# Editing a minibinder against a Bartonella MarR regulator

The target is a MarR family transcriptional regulator from Bartonella.

Target sequence: MKNANQSVLFIDLLFKVSRKLRNLLDARIREHGLTLARALTLSALKDQDDFFQKNLAEELGIEHATLVRLIDALEEQGLVVRNVAEDDRRAKRVTLTPEGRETVEEIEAYASELSRDVMSGIKETGIVGAMGVLQHIADAVEKEGHA

Starting binder: SIRTAIDISALDIFGLARFFVRLGEKELKKAIRKSKDLSEEEKEKAIKEVEEIAEYQIRLLRAEEKDFIQELYALAS

Computed backbone of the complex, before any changes:
């Protein structure tokens, strides 16, 4: 019995579902006046209350110049502030404002609610089974990349 | 700049993946804390395991991201 058609259909569904979920999250982020990159920068700051600017660039995996542009935009929006470190006036820290923290919290709450809503009515055994299938595929893809 | 575009693309892909790893971690820990079936010792152990799994997944994502960025930077040079 050939399963090639089912395999292609499954992969097509995987890409389609992933794209649709991302589009919903992206639309919600845009309602806050943010790009995805800016929202992810805010999220990193929430996870660790403050960062020196160069450490934040390393955390995000981006060049310093890219980070400066993202922080400039976020500061203009009132979502972050730059502060001089008390021990070293040349070192600048980036911290969330109360509005910035609230914004990240709202985006996180939306993502959690969306995840819960789209999974509603699916049996736990079905979810666990699907996770196993996806993990098996992920492992196989990794093995192909190393071959 | 081309490097800025590469940075934004990596954030879109790997930053978003890390966001969901952290979100899943927070939701699992919340569920564990509310459990009526686990002792306080069992809760503490389960939370630590969830945290260790999340940190491992983050480490894997960062390694993959580093390779992605360096390959694209090299192509752009």
């Amino acid at each position: 019995m050939k399963n090639a058609n089912q395999s292609v259909l499954f992969i097509d569904l995987l890409f389609k579902v992933s794209r649709k979920l991302r589009n919903l999250l992206d639309a919600r982020i845009r309602e806050h006046g943010l790009t995805l990159a800016r929202a992810l920068t805010l999220s990193a700051l929430k996870d660790q209350d403050d960062f020196f600017q160069k450490n934040l660039a390393e955390e995000l995996g981006i060049e310093h110049a890219t980070l400066v542009r993202l922080i400039d935009a976020l500061e203009e929006q009132g979502l972050v502030v730059r502060n001089v470190a008390e021990d070293d006036r040349r070192a600048k820290r980036v911290t969330l404002t109360p509005e910035g923290r609230e914004t990240v919290e709202e985006i996180e709450a939306y993502a959690s609610e969306l995840s819960r809503d789209v999974m509603s009515g699916i049996k736990e055994t079905g979810i666990v089974g699907a996770m196993g299938v996806l993990q098996h595929i992920a492992d196989a893809v990794e093995k192909e990349g190393h071959a | 700049s081309i490097r800025t575009a590469i940075d934004i693309s990596a954030l879109d892909i790997f930053g978003l993946a890390r966001f969901f790893v952290r979100l899943g971690e927070k939701e699992l820990k919340k569920a564990i804390r509310k459990s009526k079936d686990l002792s306080e010792e069992e809760k503490e152990k389960a939370i630590k395991e969830v945290e260790e799994i999340a940190e491992y997944q983050i480490r894997l994502l960062r390694a993959e991201e580093k390779d992605f960025i360096q390959e694209l930077y090299a192509l752009a040079s």

All structures and binding outcomes here are computed predictions, not experimental measurements.

## Step 1

Changing binder aspartate 7 to glutamate, glycine 15 to glutamine and glutamate 65 to glutamine is predicted to impair binding severely. In the baseline, Asp7 hydrogen-bonds to the target's Thr66 and Glu63 backbone, Gly15 grazes target Leu40, and Glu65 lies near target Leu60 and Gly61. The variant cannot be placed reliably, and no single edit can be blamed.

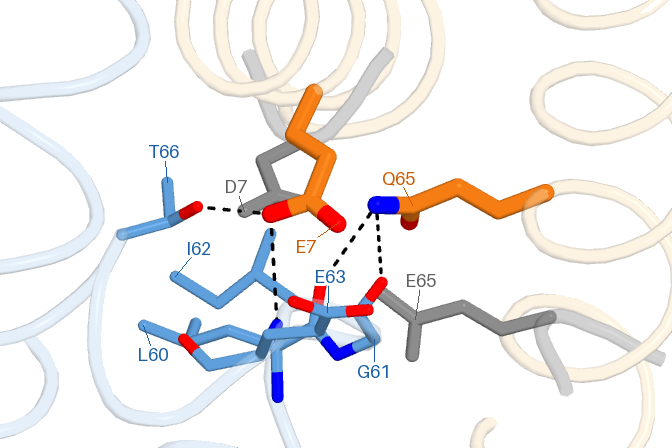
Aspartate 7 to glutamate and glutamate 65 to glutamine near target Gly61, Glu63 and Thr66, with old side chains gray, new ones orange and target residues blue. Dashes in these pictures mark polar contacts in a single prediction; the text follows the consensus of the predictions, so the two can differ.

## Step 2

Aspartate 12 to tyrosine, glycine 15 to lysine and lysine 26 to histidine together score far below the baseline. Asp12 normally rests against target Leu36, and Lys26 pairs with target Asp47 and Glu108. Again there is no dependable model of the complex, and again Gly15 has been replaced.

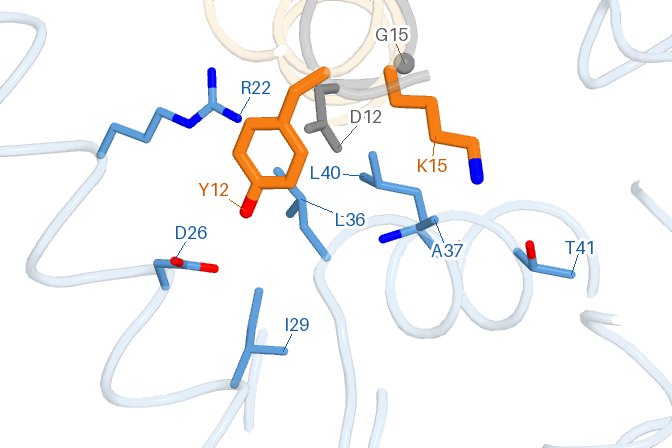
Aspartate 12 to tyrosine and glycine 15 to lysine, overlaid on the baseline pose near target Arg22, Leu36 and Leu40.

## Step 3

The calculation strongly disfavors aspartate 7 to threonine, glycine 15 to methionine and glutamate 27 to glutamine. The last edit removes the charge that paired with target Arg116, but the binding mode is too uncertain to interpret. Substitution of Gly15 is the common thread so far.

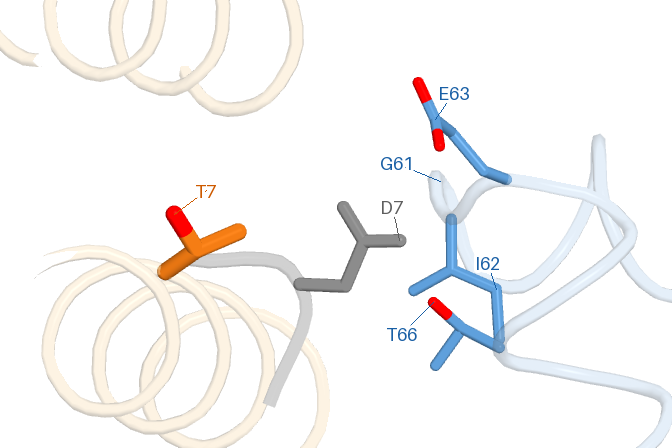
Aspartate 7 to threonine, overlaid on the baseline pose beside target Ile62, Glu63 and Thr66.

## Step 4

Lysine 26 to tyrosine is predicted to impair binding. The lysine forms salt bridges with target Asp47 and Glu108, while tyrosine finds no stable partner. This acidic patch appears to suit a positive charge, despite target Lys46 nearby.

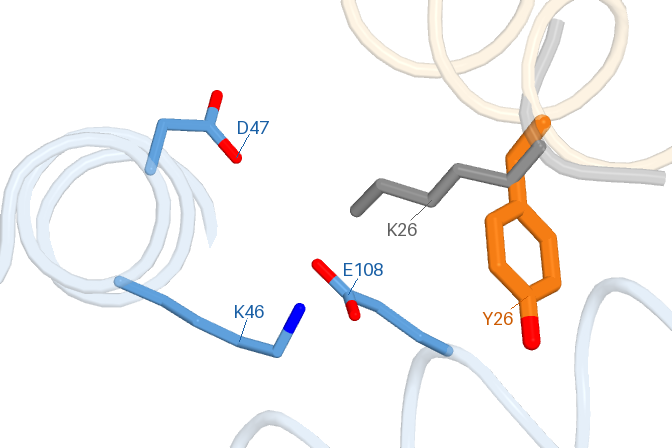
Lysine 26 to tyrosine beside target Lys46, Asp47 and Glu108.

## Step 5

Glycine 15 to alanine, on its own, scores far below the baseline. One added methyl group is enough to leave the binder without a credible placement. I infer that its first helix passes too close to the target around Leu40 to fit a side chain here, which could also account for steps 1 to 3.

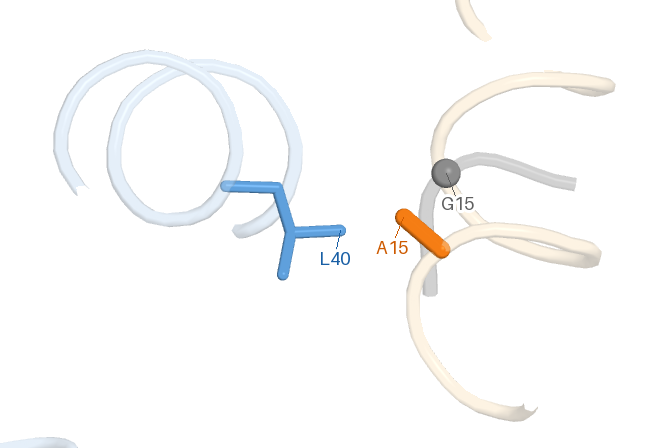
Glycine 15 to alanine opposite target Leu40.

## Step 6

Aspartate 12 to glutamate is predicted to improve binding greatly, and this becomes the baseline. The aspartate only leans on target Leu36. Glutamate keeps that contact, adds a salt bridge with target Arg22, and both touches target Ala37 and hydrogen-bonds to its backbone. Since the charge is unchanged, the reach of the extra methylene probably makes the difference.

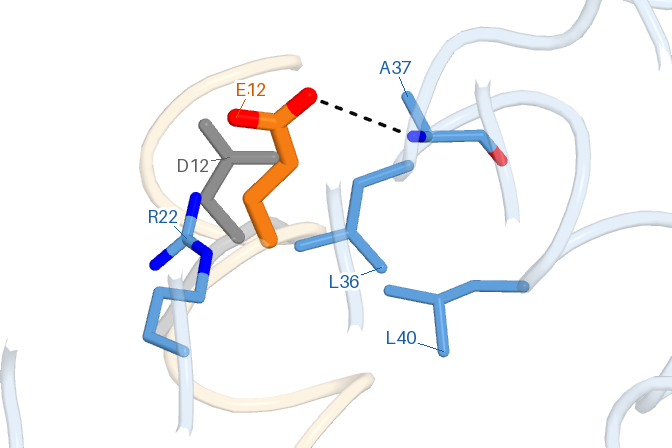
Aspartate 12 to glutamate among target Arg22, Leu36, Ala37 and Leu40.

## Step 7

Phenylalanine 20 to tryptophan, lysine 26 to arginine and tyrosine 73 to arginine leave predicted binding about level, so the baseline stays. Arg26 preserves the lysine's salt bridges, and Arg73 gains one with target Glu63. However, Trp20 loses target Leu25, and binder Glu12 lets go of target Arg22. Gains and losses may be cancelling.

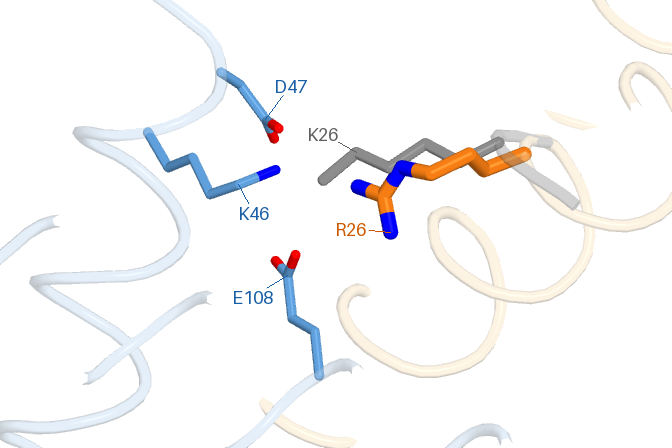
Lysine 26 to arginine near target Lys46, Asp47 and Glu108.

## Step 8

Threonine 4 to asparagine, leucine 16 to aspartate and phenylalanine 19 to threonine are heavily disfavored by the calculation. No trustworthy complex emerges. In the baseline, Thr4 is peripheral, whereas Leu16 covers target Leu36 and Phe19 lies against target Leu40, Glu108 and Ala111. Putting small polar groups on this largely hydrophobic surface is the likely cost.

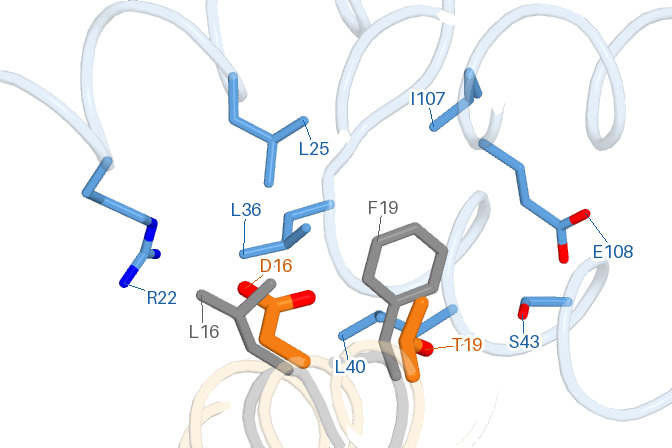
Leucine 16 to aspartate and phenylalanine 19 to threonine, overlaid on the baseline pose near target Leu36, Leu40 and Glu108.

## Step 9

With aspartate 7 to asparagine, phenylalanine 19 to serine and tyrosine 73 to histidine, the design scores far below the baseline. Asn7 retains the aspartate's hydrogen bonds, but Ser19 hardly reaches target Leu40 and His73 only brushes target Glu63. Binder Ile8 also leaves target Ala37 and Leu70. As in step 8, I suspect the missing ring at position 19, though neither step isolates it.

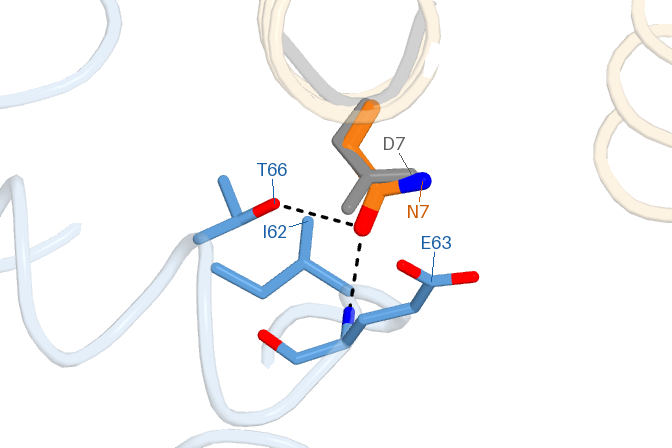
Aspartate 7 to asparagine beside target Ile62, Glu63 and Thr66.

## Step 10

Tyrosine 73 to arginine, now alone, makes little difference to predicted binding and is not kept. Arginine maintains the contact with target Glu63 and adds a salt bridge. An ion pair may gain little here if water competes for both charges.

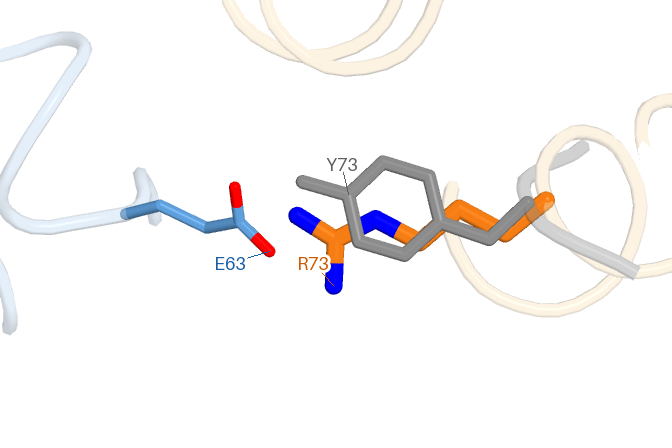
Tyrosine 73 to arginine next to target Glu63.

## Step 11

Phenylalanine 19 to tryptophan scores about even with the baseline, which stands. The indole keeps the old contacts, extends to target Leu25 and Ile107, and hydrogen-bonds to target Ser43, while binder Phe20 loses target Ala111. The site seems to accept a larger aromatic without rewarding it.

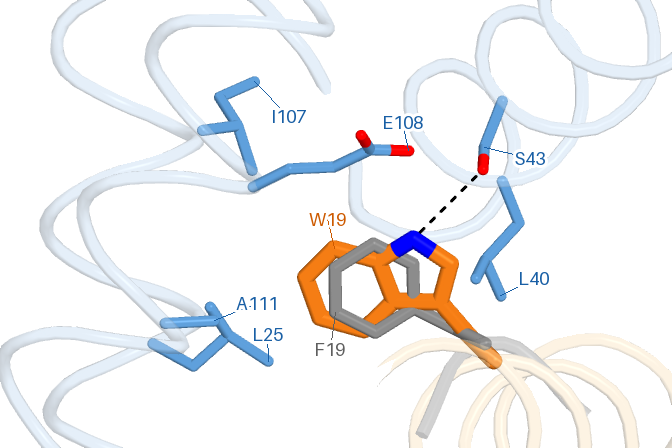
Phenylalanine 19 to tryptophan among target Leu25, Leu40, Ser43 and Ile107.

## Step 12

The calculation disfavors glutamate 12 to glycine, arginine 62 to lysine and tyrosine 73 to arginine. Glycine gives up the salt bridge to target Arg22 and the hydrogen bond to target Ala37. Lys62 still pairs with target Glu59 but loses the arginine's hydrogen bonds to the target backbone. Arg73 was neutral alone, and step 6 makes position 12 the leading suspect.

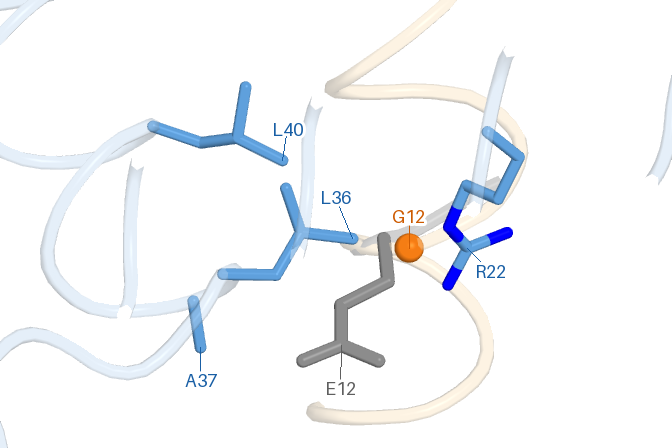
Glutamate 12 to glycine near target Arg22, Leu36 and Ala37.

## Step 13

Leucine 16 to tyrosine is predicted to impair binding. The ring trades target Leu36 for target Arg22, which loses its salt bridge to binder Glu12. Binder Ile8 also slips off target Ala37 and Leu70, suggesting that the bulkier residue disturbs how the helix sits.

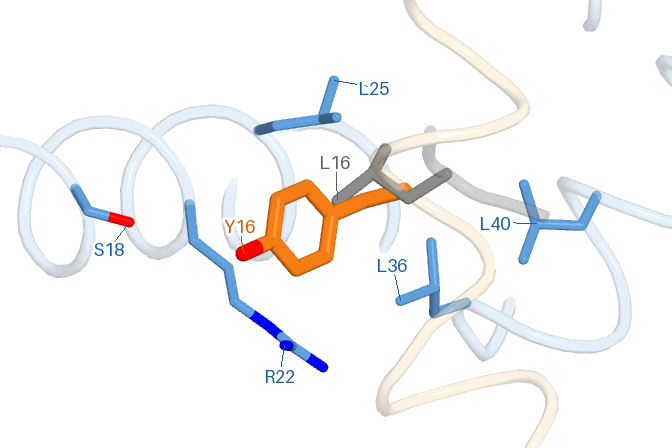
Leucine 16 to tyrosine near target Arg22, Leu25 and Leu36.

## Step 14

Threonine 4 to aspartate, arginine 62 to lysine and glutamate 65 to glutamine are favored by the calculation, and all are carried into the new baseline. Where threonine made only glancing contact, Asp4 hydrogen-bonds to target Thr66 and forms a salt bridge with target Arg69. Gln65, whose amide can donate hydrogen bonds as a carboxylate cannot, engages the loop backbone at target Leu60 and Gly61. Lys62 keeps the pairing with target Glu59, though not the backbone bonds. The new polar contacts plausibly explain the gain, but the credit cannot be divided.

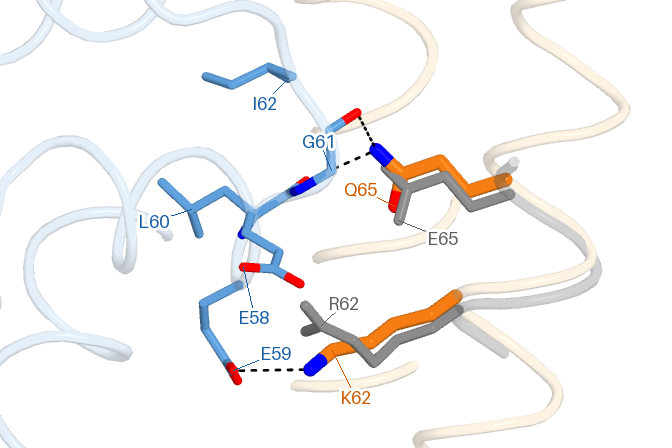
Arginine 62 to lysine and glutamate 65 to glutamine along target Glu59, Leu60 and Gly61.

## Step 15

Combining leucine 16 to tyrosine, phenylalanine 19 to tryptophan and lysine 26 to arginine scores below the baseline. Tyr16 now makes broad contact, including hydrogen bonds to target Asp26, and Trp19 reaches target Ile29 and Ile107. Yet both Phe20 and Leu23 of the binder leave target Ala111, Arg26 misses target Asp47, and binder Glu12 again loses target Arg22. Crowding by the larger rings may outweigh their new contacts.

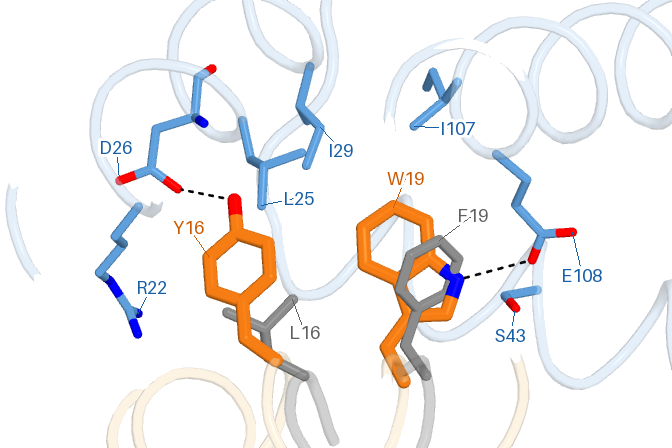
Leucine 16 to tyrosine and phenylalanine 19 to tryptophan near target Arg22, Asp26, Ile29 and Ile107.

## Step 16

Binder arginine 22 to lysine leaves predicted binding essentially unchanged and is not adopted. The arginine only skims target Asp47, whereas lysine forms salt bridges with both it and target Glu59. The contacts do not explain why this brings no gain.

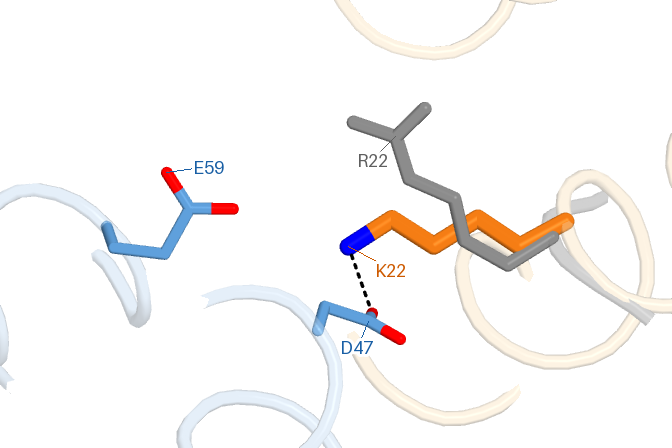
Binder arginine 22 to lysine near target Asp47 and Glu59.

## What the predictions favor

The best design comes from step 14 and carries Asp4, Glu12, Lys62 and Gln65. It scores far above the start, with a confidently modelled interface.

Final binder: SIRDAIDISALEIFGLARFFVRLGEKELKKAIRKSKDLSEEEKEKAIKEVEEIAEYQIRLLKAEQKDFIQELYALAS

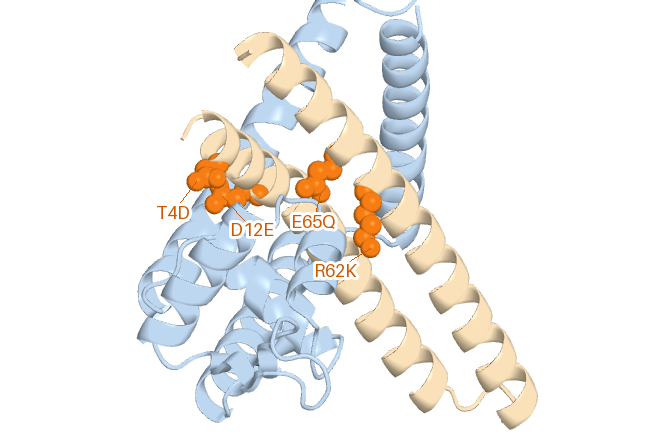
The final complex, with the target pale blue, the binder pale orange and side chains that differ from the start as orange spheres.

The binder's first helix carries most of the modelled interface. Ile8, Leu11, Leu16, Phe19, Phe20 and Leu23 cover a hydrophobic surface that includes target Leu25, Leu36, Ala37, Leu40, Leu70 and Ala111. The predictions favor glycine at binder position 15, leucine at 16 and a large aromatic at 19.

Around this core, they favor glutamate at binder position 12, long enough to reach target Arg22 and Ala37, and a positive charge at 26 facing target Asp47 and Glu108. Binder Asp7 supplies hydrogen bonds to target Glu63 and Thr66. Asp4, Lys62 and Gln65 are favored as a set, meeting target Arg69, Glu59 and the loop backbone around Gly61, respectively.

The calculations argue against any side chain at binder position 15, tyrosine at 16 or 26, and probably small polar residues at 19 or glycine at 12. Extra bulk at 19 and added salt bridges from 22 or 73 bring no predicted benefit.